# Editing a minibinder against a HIT family protein

The binder covers a surface of a HIT family protein formed by the start of the target's chain, a short helix and several nearby loops. Greasy side chains lie there alongside charged ones. All structures and outcomes here are computed, not measured.

Target sequence: MASIFTKIVQGEIPCHKIAENDNYFAFLDINPLTEGHTLVIPKKEVDYMFDLDDELLAGLHVFAKKVARALQKAVPCVRVGSCVMGLEVPHAHLHLIPFQMMSDMSFTNPKLNLTQDQLAEIAAKVRNHLDQ

Starting binder, 91 residues: GRFRRRLRLELDREELERFVEYMEEEAETLSDGERAERSFREDLSEVARRLENASGADEEELREIEYRLYDLEYFFRYFVFMNGGEPRYAL

The binder meets this surface mainly with its third and fourth helices. Each variant edits the working design, meaning the best binder so far, and is compared with it.

## D71N

Q: Is the D71N variant predicted to bind worse than the working design?

A: No, better. In the fourth helix, D71 touches target S3 and P90 and hydrogen bonds to the backbone of I4. Asparagine stays against P90 but bonds to the backbone of target E88 instead. A neutral amide may sit more comfortably near that acidic residue, and the gain comes even though binder E46 and R68 lose some contacts. D71N joins the working design.

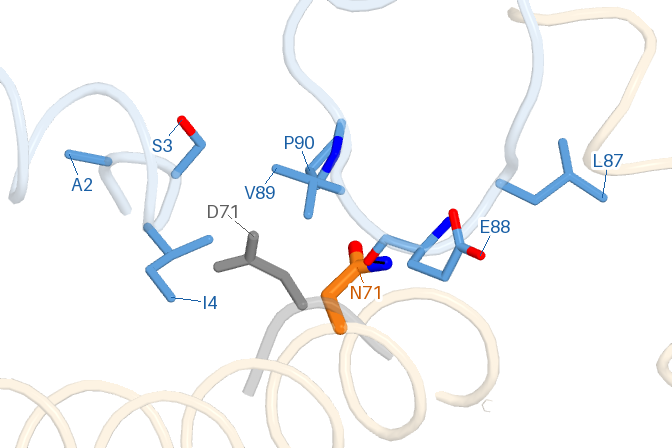
D71N, with the old side chain gray, the new one orange and target residues, including I4, E88 and P90, blue. These views use one predicted model apiece and draw its polar contacts as dashes; the text goes by what most predictions agree on, which may be fewer bonds.

## Y74Q

Q: Is the Y74Q variant expected to outperform the working design at binding?

A: No, it underperforms. Y74, also in the fourth helix, rests against target I4, E88 and V89. With glutamine, the binder has no reliable modelled placement. A flexible polar chain probably cannot cover those greasy neighbors as a ring does.

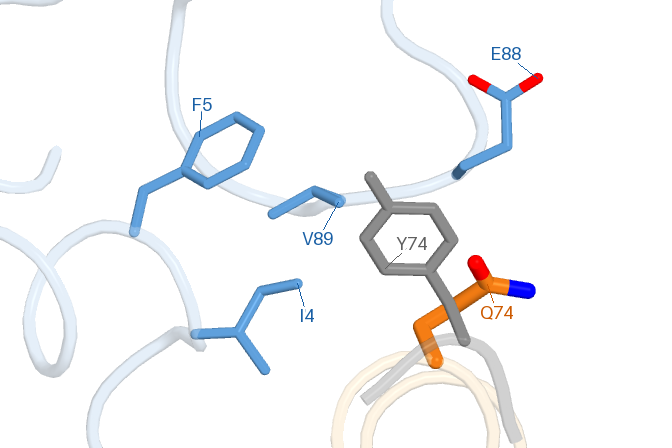
Y74Q beside target I4, F5, E88 and V89.

## Y74A

Q: Does Y74A weaken the predicted interaction with the target?

A: Yes, greatly, and the binder's position is again uncertain. Alanine suits helices, so the likely trouble is that its methyl group leaves the space between target I4 and V89 unfilled. Y74 stays.

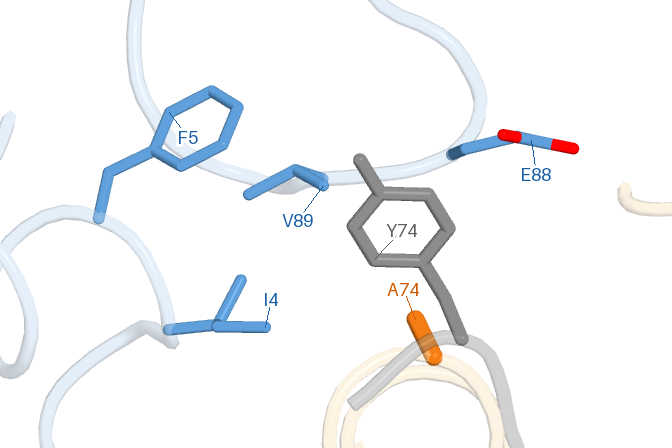
Y74A beside target I4, F5, E88 and V89.

## R35L

Q: Is predicted binding increased, decreased or unchanged with R35L?

A: Essentially unchanged. Arginine and leucine both lean on target E12 from the third helix, and the variant adds a contact between binder R5 and target L87. A positive charge seems dispensable here, but the edit offers no gain and is left out.

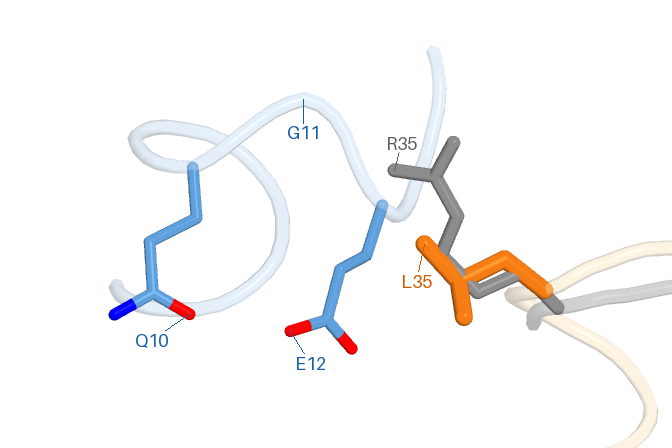
R35L near target Q10, G11 and E12.

## L7G/R35L/Y78H

Q: If built, would the L7G/R35L/Y78H variant be expected to beat the working design?

A: Probably not; it would fall far short, and no dependable complex emerges. In the working design, first-helix L7 touches target L87, while fourth-helix Y78 nestles among target I4, I8, I13 and I30 and hydrogen bonds to the P14 backbone. R35L is neutral alone, so suspicion falls on the other edits. Glycine can loosen a helix, and histidine is smaller and more polar than tyrosine, but their effects cannot be separated.

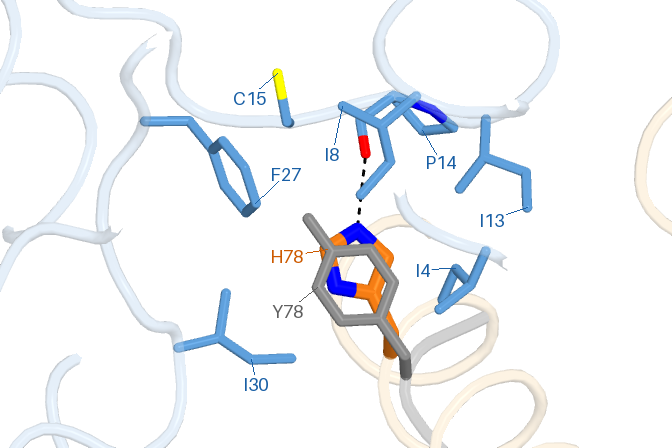
Y78H among target I4, I8, I13, P14 and I30.

## Y67R/Y70F/F81N

Q: Does predicted binding drop with Y67R/Y70F/F81N?

A: Yes, it drops. All three edits lie in the fourth helix. Y67 hydrogen bonds to target D47 and touches P90, whereas arginine finds no lasting partner. Position 70 has none before or after. N81 keeps phenylalanine's contact with target I30 and its backbone bond to Q116, but gives up the packing against Q116 and L119. The binder also shifts, and its M82 leaves target Q116. No single edit can be blamed, and none is kept from this variant.

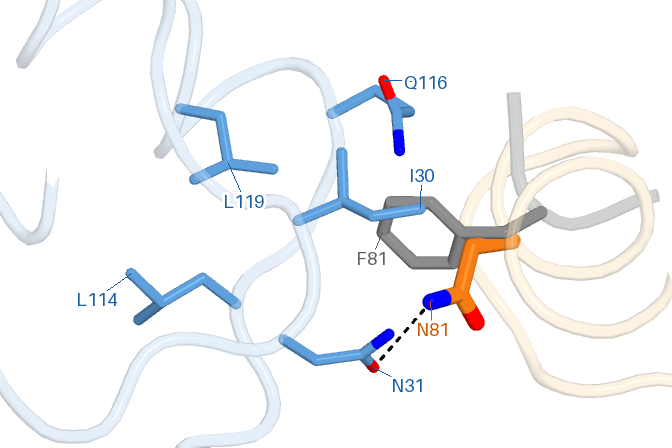
F81N near target I30, N31, Q116 and L119.

## F75H

Q: Is the F75H variant predicted to bind worse than the working design?

A: Yes, much worse. From the fourth helix, F75 presses on target I4, K7 and I13. Histidine leaves the binding arrangement unresolved, perhaps because its smaller, polar ring is a poor match for two isoleucines and the hydrocarbon stem of a lysine.

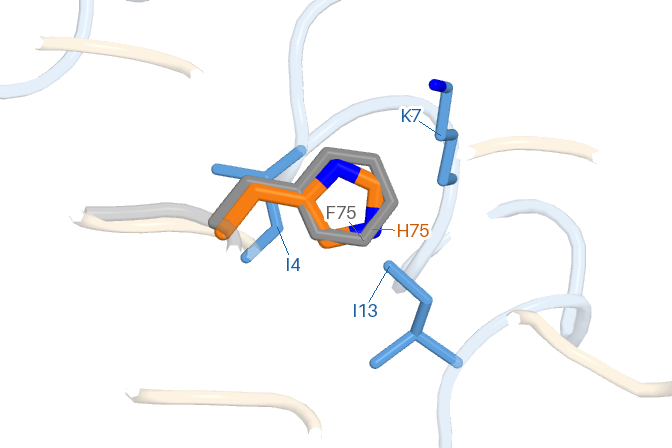
F75H against target I4, K7 and I13.

## F75Y

Q: Does the F75Y variant outperform the working design in predicted binding?

A: No, it underperforms. Tyrosine reaches the same target residues as phenylalanine, I4, K7 and I13, but binder V47 loses touch with target M1. The added hydroxyl may crowd a snug site or be costly to bury.

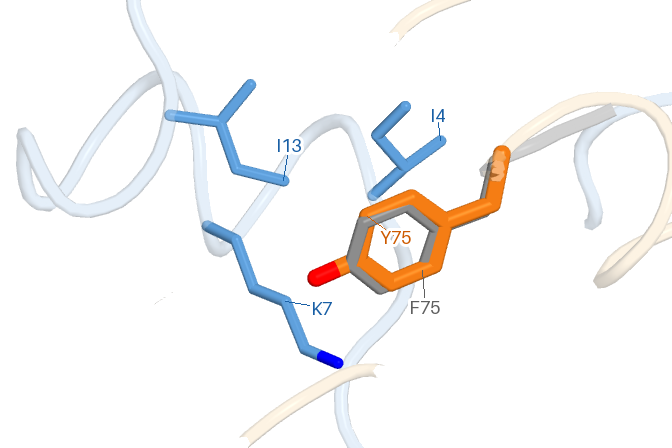
F75Y against target I4, K7 and I13.

## F75L

Q: Is F75L expected to weaken the interaction?

A: Yes, severely. With leucine replacing the ring that meets target I4, K7 and I13, the binder cannot be placed with confidence. Leucine is thoroughly hydrophobic, which suggests that size and shape matter here as well.

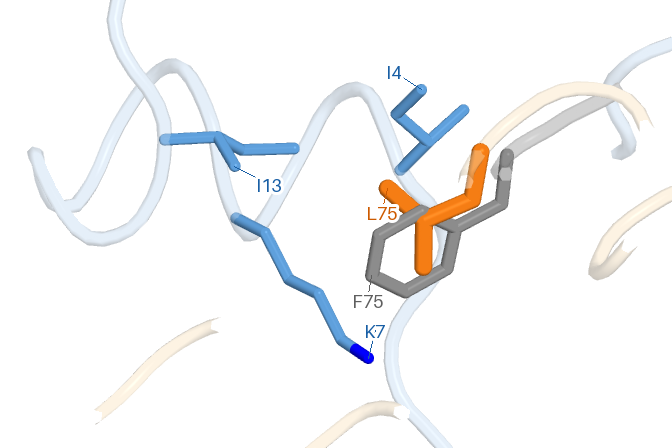
F75L against target I4, K7 and I13.

## D43E

Q: Does D43E leave modelled binding increased, decreased or unchanged?

A: About unchanged. Third-helix D43 lies against target M1 and forms a salt bridge with K7. The longer glutamate keeps only the M1 contact. Binder V47 and R68 slip off M1, while binder R35 gains a salt bridge to target E12, and binder A36 and Y67 reach target I13 and L87 respectively. These changes may cancel out. D43 stays.

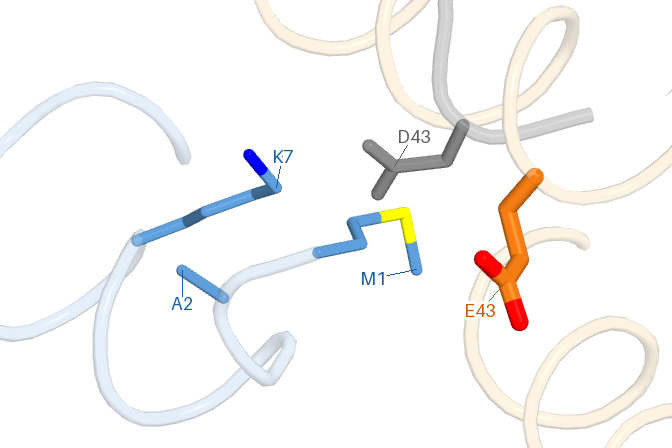
D43E near target M1, A2 and K7.

## Y78D

Q: Would the Y78D variant, once made, be predicted to beat the working design?

A: Probably not; it would trail by a wide margin, with no trustworthy placement on the target. Aspartate is too short to reproduce tyrosine's bond to the target P14 backbone, and it would bring a charge into the cluster of target I4, I8, I13 and I30. Both plausibly contribute.

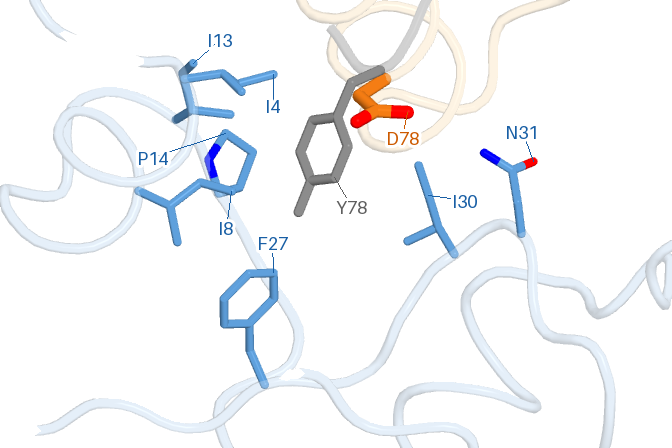
Y78D among target I4, I8, I13, P14 and I30.

## F75V

Q: Does computed binding drop with F75V?

A: Yes, it drops. Valine still touches target I4 but no longer reaches K7 or I13, consistent with an underfilled site. Binder Y70 picks up target E88, while binder V47 loses target M1 and binder Y67 loses its bond to target D47. The contacts do not explain why valine costs less than leucine. F75 stays.

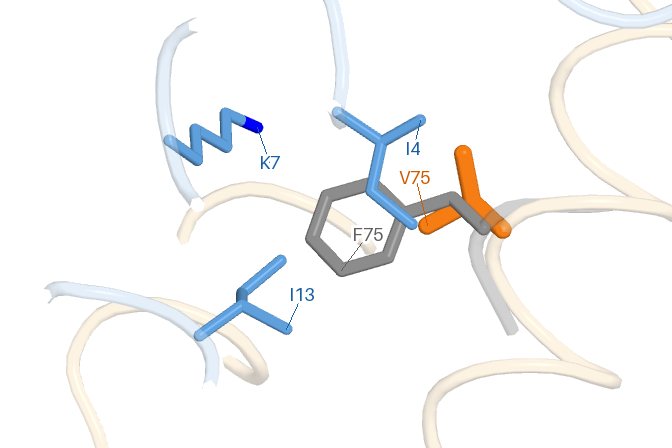
F75V against target I4, K7 and I13.

## D43E/Y78E/P87R

Q: Is the D43E/Y78E/P87R variant expected to bind worse than the working design?

A: Yes, far worse, and its position on the target is unclear. D43E is tolerated alone, and binder P87 sits in a loop with no regular target contact. Y78E is the likeliest cause, since it puts an acid among the target's isoleucines as Y78D does, although a contribution from P87R cannot be excluded.

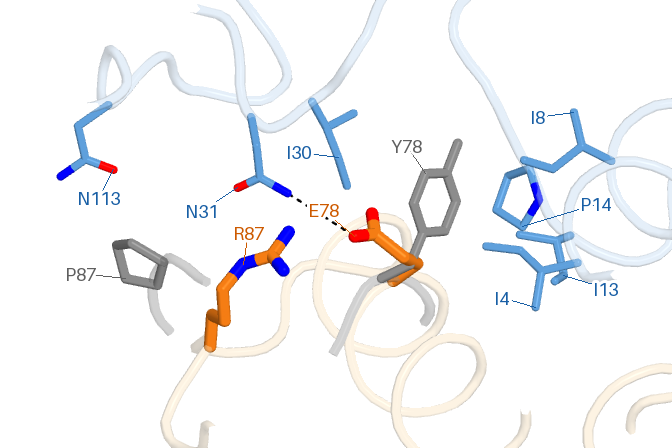
Y78E and P87R, shown with target I4, I8, I13, I30 and N113.

## Y67R/F79I/F81N

Q: Is the Y67R/F79I/F81N variant predicted to outperform the working design?

A: Yes, it outperforms. R67 again gives up tyrosine's contacts with target D47 and P90, and fourth-helix position 79 has no persistent target contact as either residue. N81 loses packing on target Q116 and L119, keeps I30 and the backbone bond to Q116, and now hydrogen bonds to target N31.

Y67R and F81N also appear in the less successful variant with Y70F, so their context matters. I79 might adjust the binder's own packing, or keeping Y70 might help, but neither idea is tested alone. All three edits join the working design.

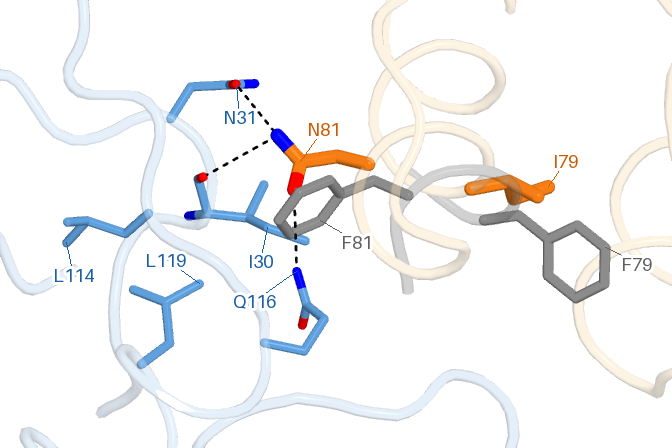
F81N and F79I, shown with target I30, N31, Q116 and L119.

## Y74R/F75Y/E86L

Q: Does Y74R/F75Y/E86L weaken the modelled interaction?

A: Yes, sharply, leaving no convincing complex. Arginine replaces the ring lying on target I4, E88 and V89, and although it could in principle pair with E88, it is a poor cover for the greasy residues. F75Y is already unfavorable alone in an earlier working design. Binder E86, in a loop, only grazes target N113. The ring edits are the natural suspects, though the blame cannot be divided.

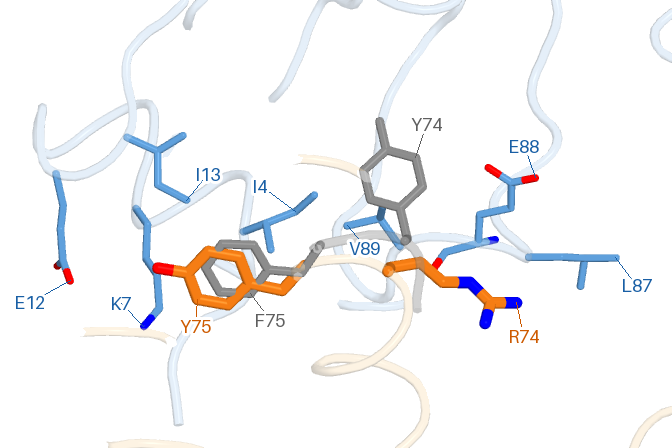
F75Y and Y74R near target I4, K7, I13, E88 and V89.

## D43G

Q: Is the expected binding of the D43G variant increased, decreased or unchanged?

A: Decreased, by a lot. Glycine loses the salt bridge to target K7 and hardly brushes M1. Since D43E loses that bridge at no net cost, the bridge alone is an unlikely explanation. Lost packing on M1 and a more flexible third helix fit both results better. D43 stays.

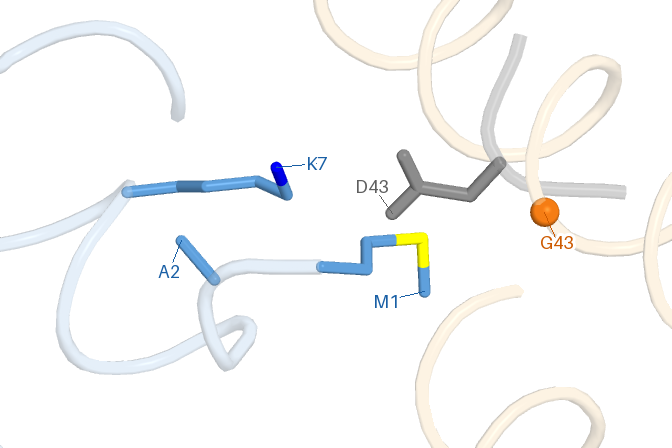
D43G near target M1, A2 and K7.

## R68Y

Q: Assuming the R68Y variant were built, is it predicted to beat the working design?

A: Most likely, yes. At this stage, fourth-helix R68 simply rests on target M1. Tyrosine does so too and adds a hydrogen bond to the M1 backbone. Elsewhere, binder R67 forms a salt bridge with target D47, binder N71 bonds to the target I4 backbone, and binder Y74 reaches target F5. A rigid ring against the methionine may help seat the whole helix. R68Y joins the working design.

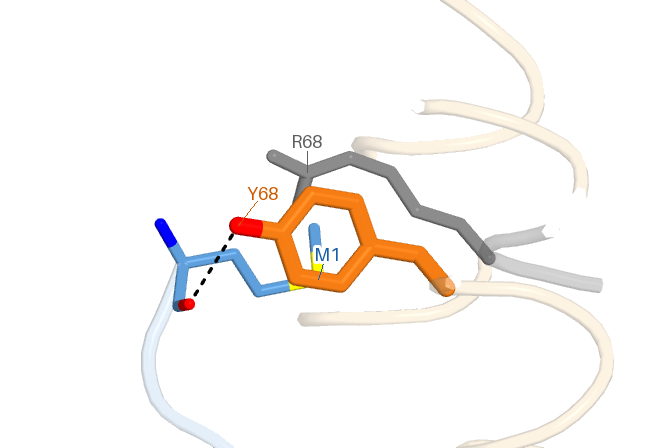
R68Y beside target M1.

## R8K

Q: Does predicted binding drop with R8K?

A: No, it holds steady. First-helix R8 only skims target L87, and lysine keeps the charge without any consistent contact. Binder R67 gains a hydrogen bond to the target G86 backbone, to no evident benefit. Position 8 appears peripheral, and the edit is left out.

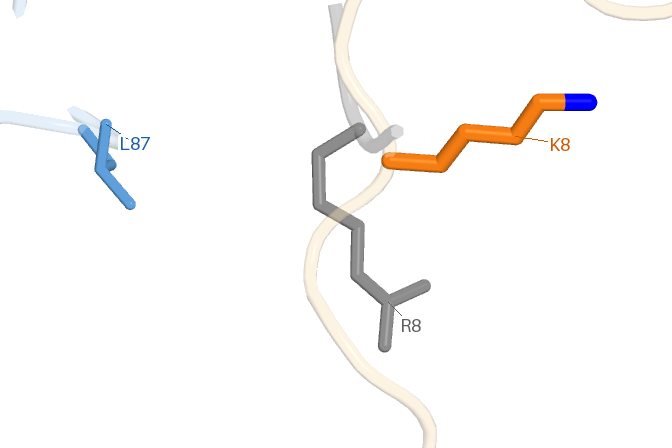
R8K near target L87.

## E46D

Q: Is the E46D variant computed to bind worse than the working design?

A: No, they are comparable. Third-helix E46 makes glancing contact with target M1, and the shorter aspartate settles against it more fully. That small change with the same charge apparently adds little, so E46 stays.

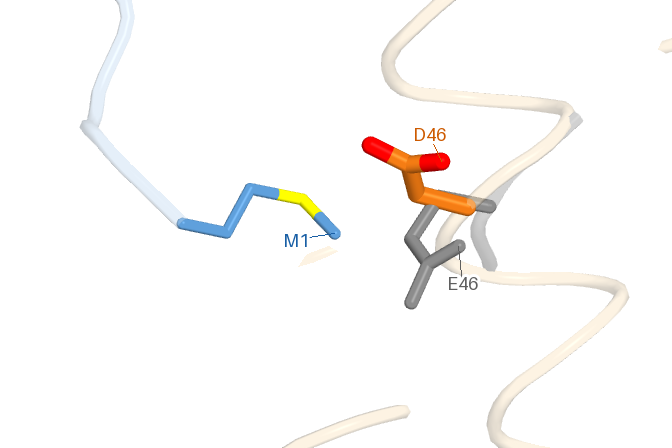
E46D beside target M1.

## The binder with Y67R/R68Y/D71N/F79I/F81N

The best design overall carries these five edits, all in the fourth helix. It is predicted to bind far better than the starting binder, and its modelled interface is well defined.

Final sequence: GRFRRRLRLELDREELERFVEYMEEEAETLSDGERAERSFREDLSEVARRLENASGADEEELREIERYLYNLEYFFRYIVNMNGGEPRYAL

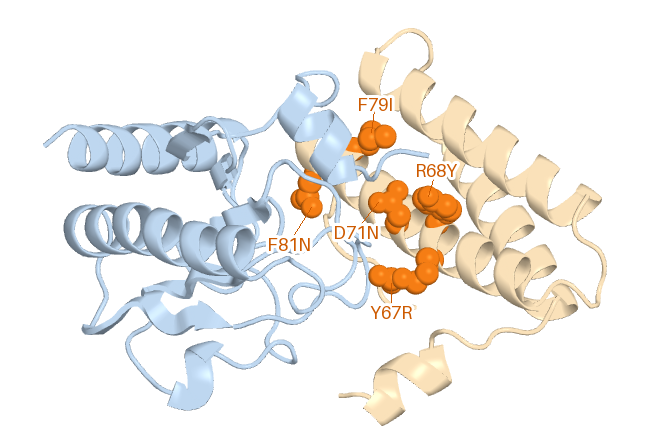
The whole final complex, with the target pale blue, the binder pale orange and side chains that differ from the start as orange spheres.

## What this target wants from a binder

Above all, the predictions favor three aromatic rings around target I4. Binder Y74 covers the side toward F5, E88 and V89, F75 fits against K7 and I13, and Y78 fills the isoleucine cluster while bonding to the P14 backbone. Every variant that replaces one of these fares worse.

Around this core, they favor neutral asparagine over aspartate at binder position 71, and tyrosine at 68 against target M1. Position 43 accepts either acid, each able to lie against M1. R67, I79 and N81 are supported only as a set. Binder positions 8, 35 and 46 tolerate the substitutions tried.

The modelled results argue against acids at 78, small or flexible polar side chains at 74, glycine at 43, and even close relatives of phenylalanine at 75.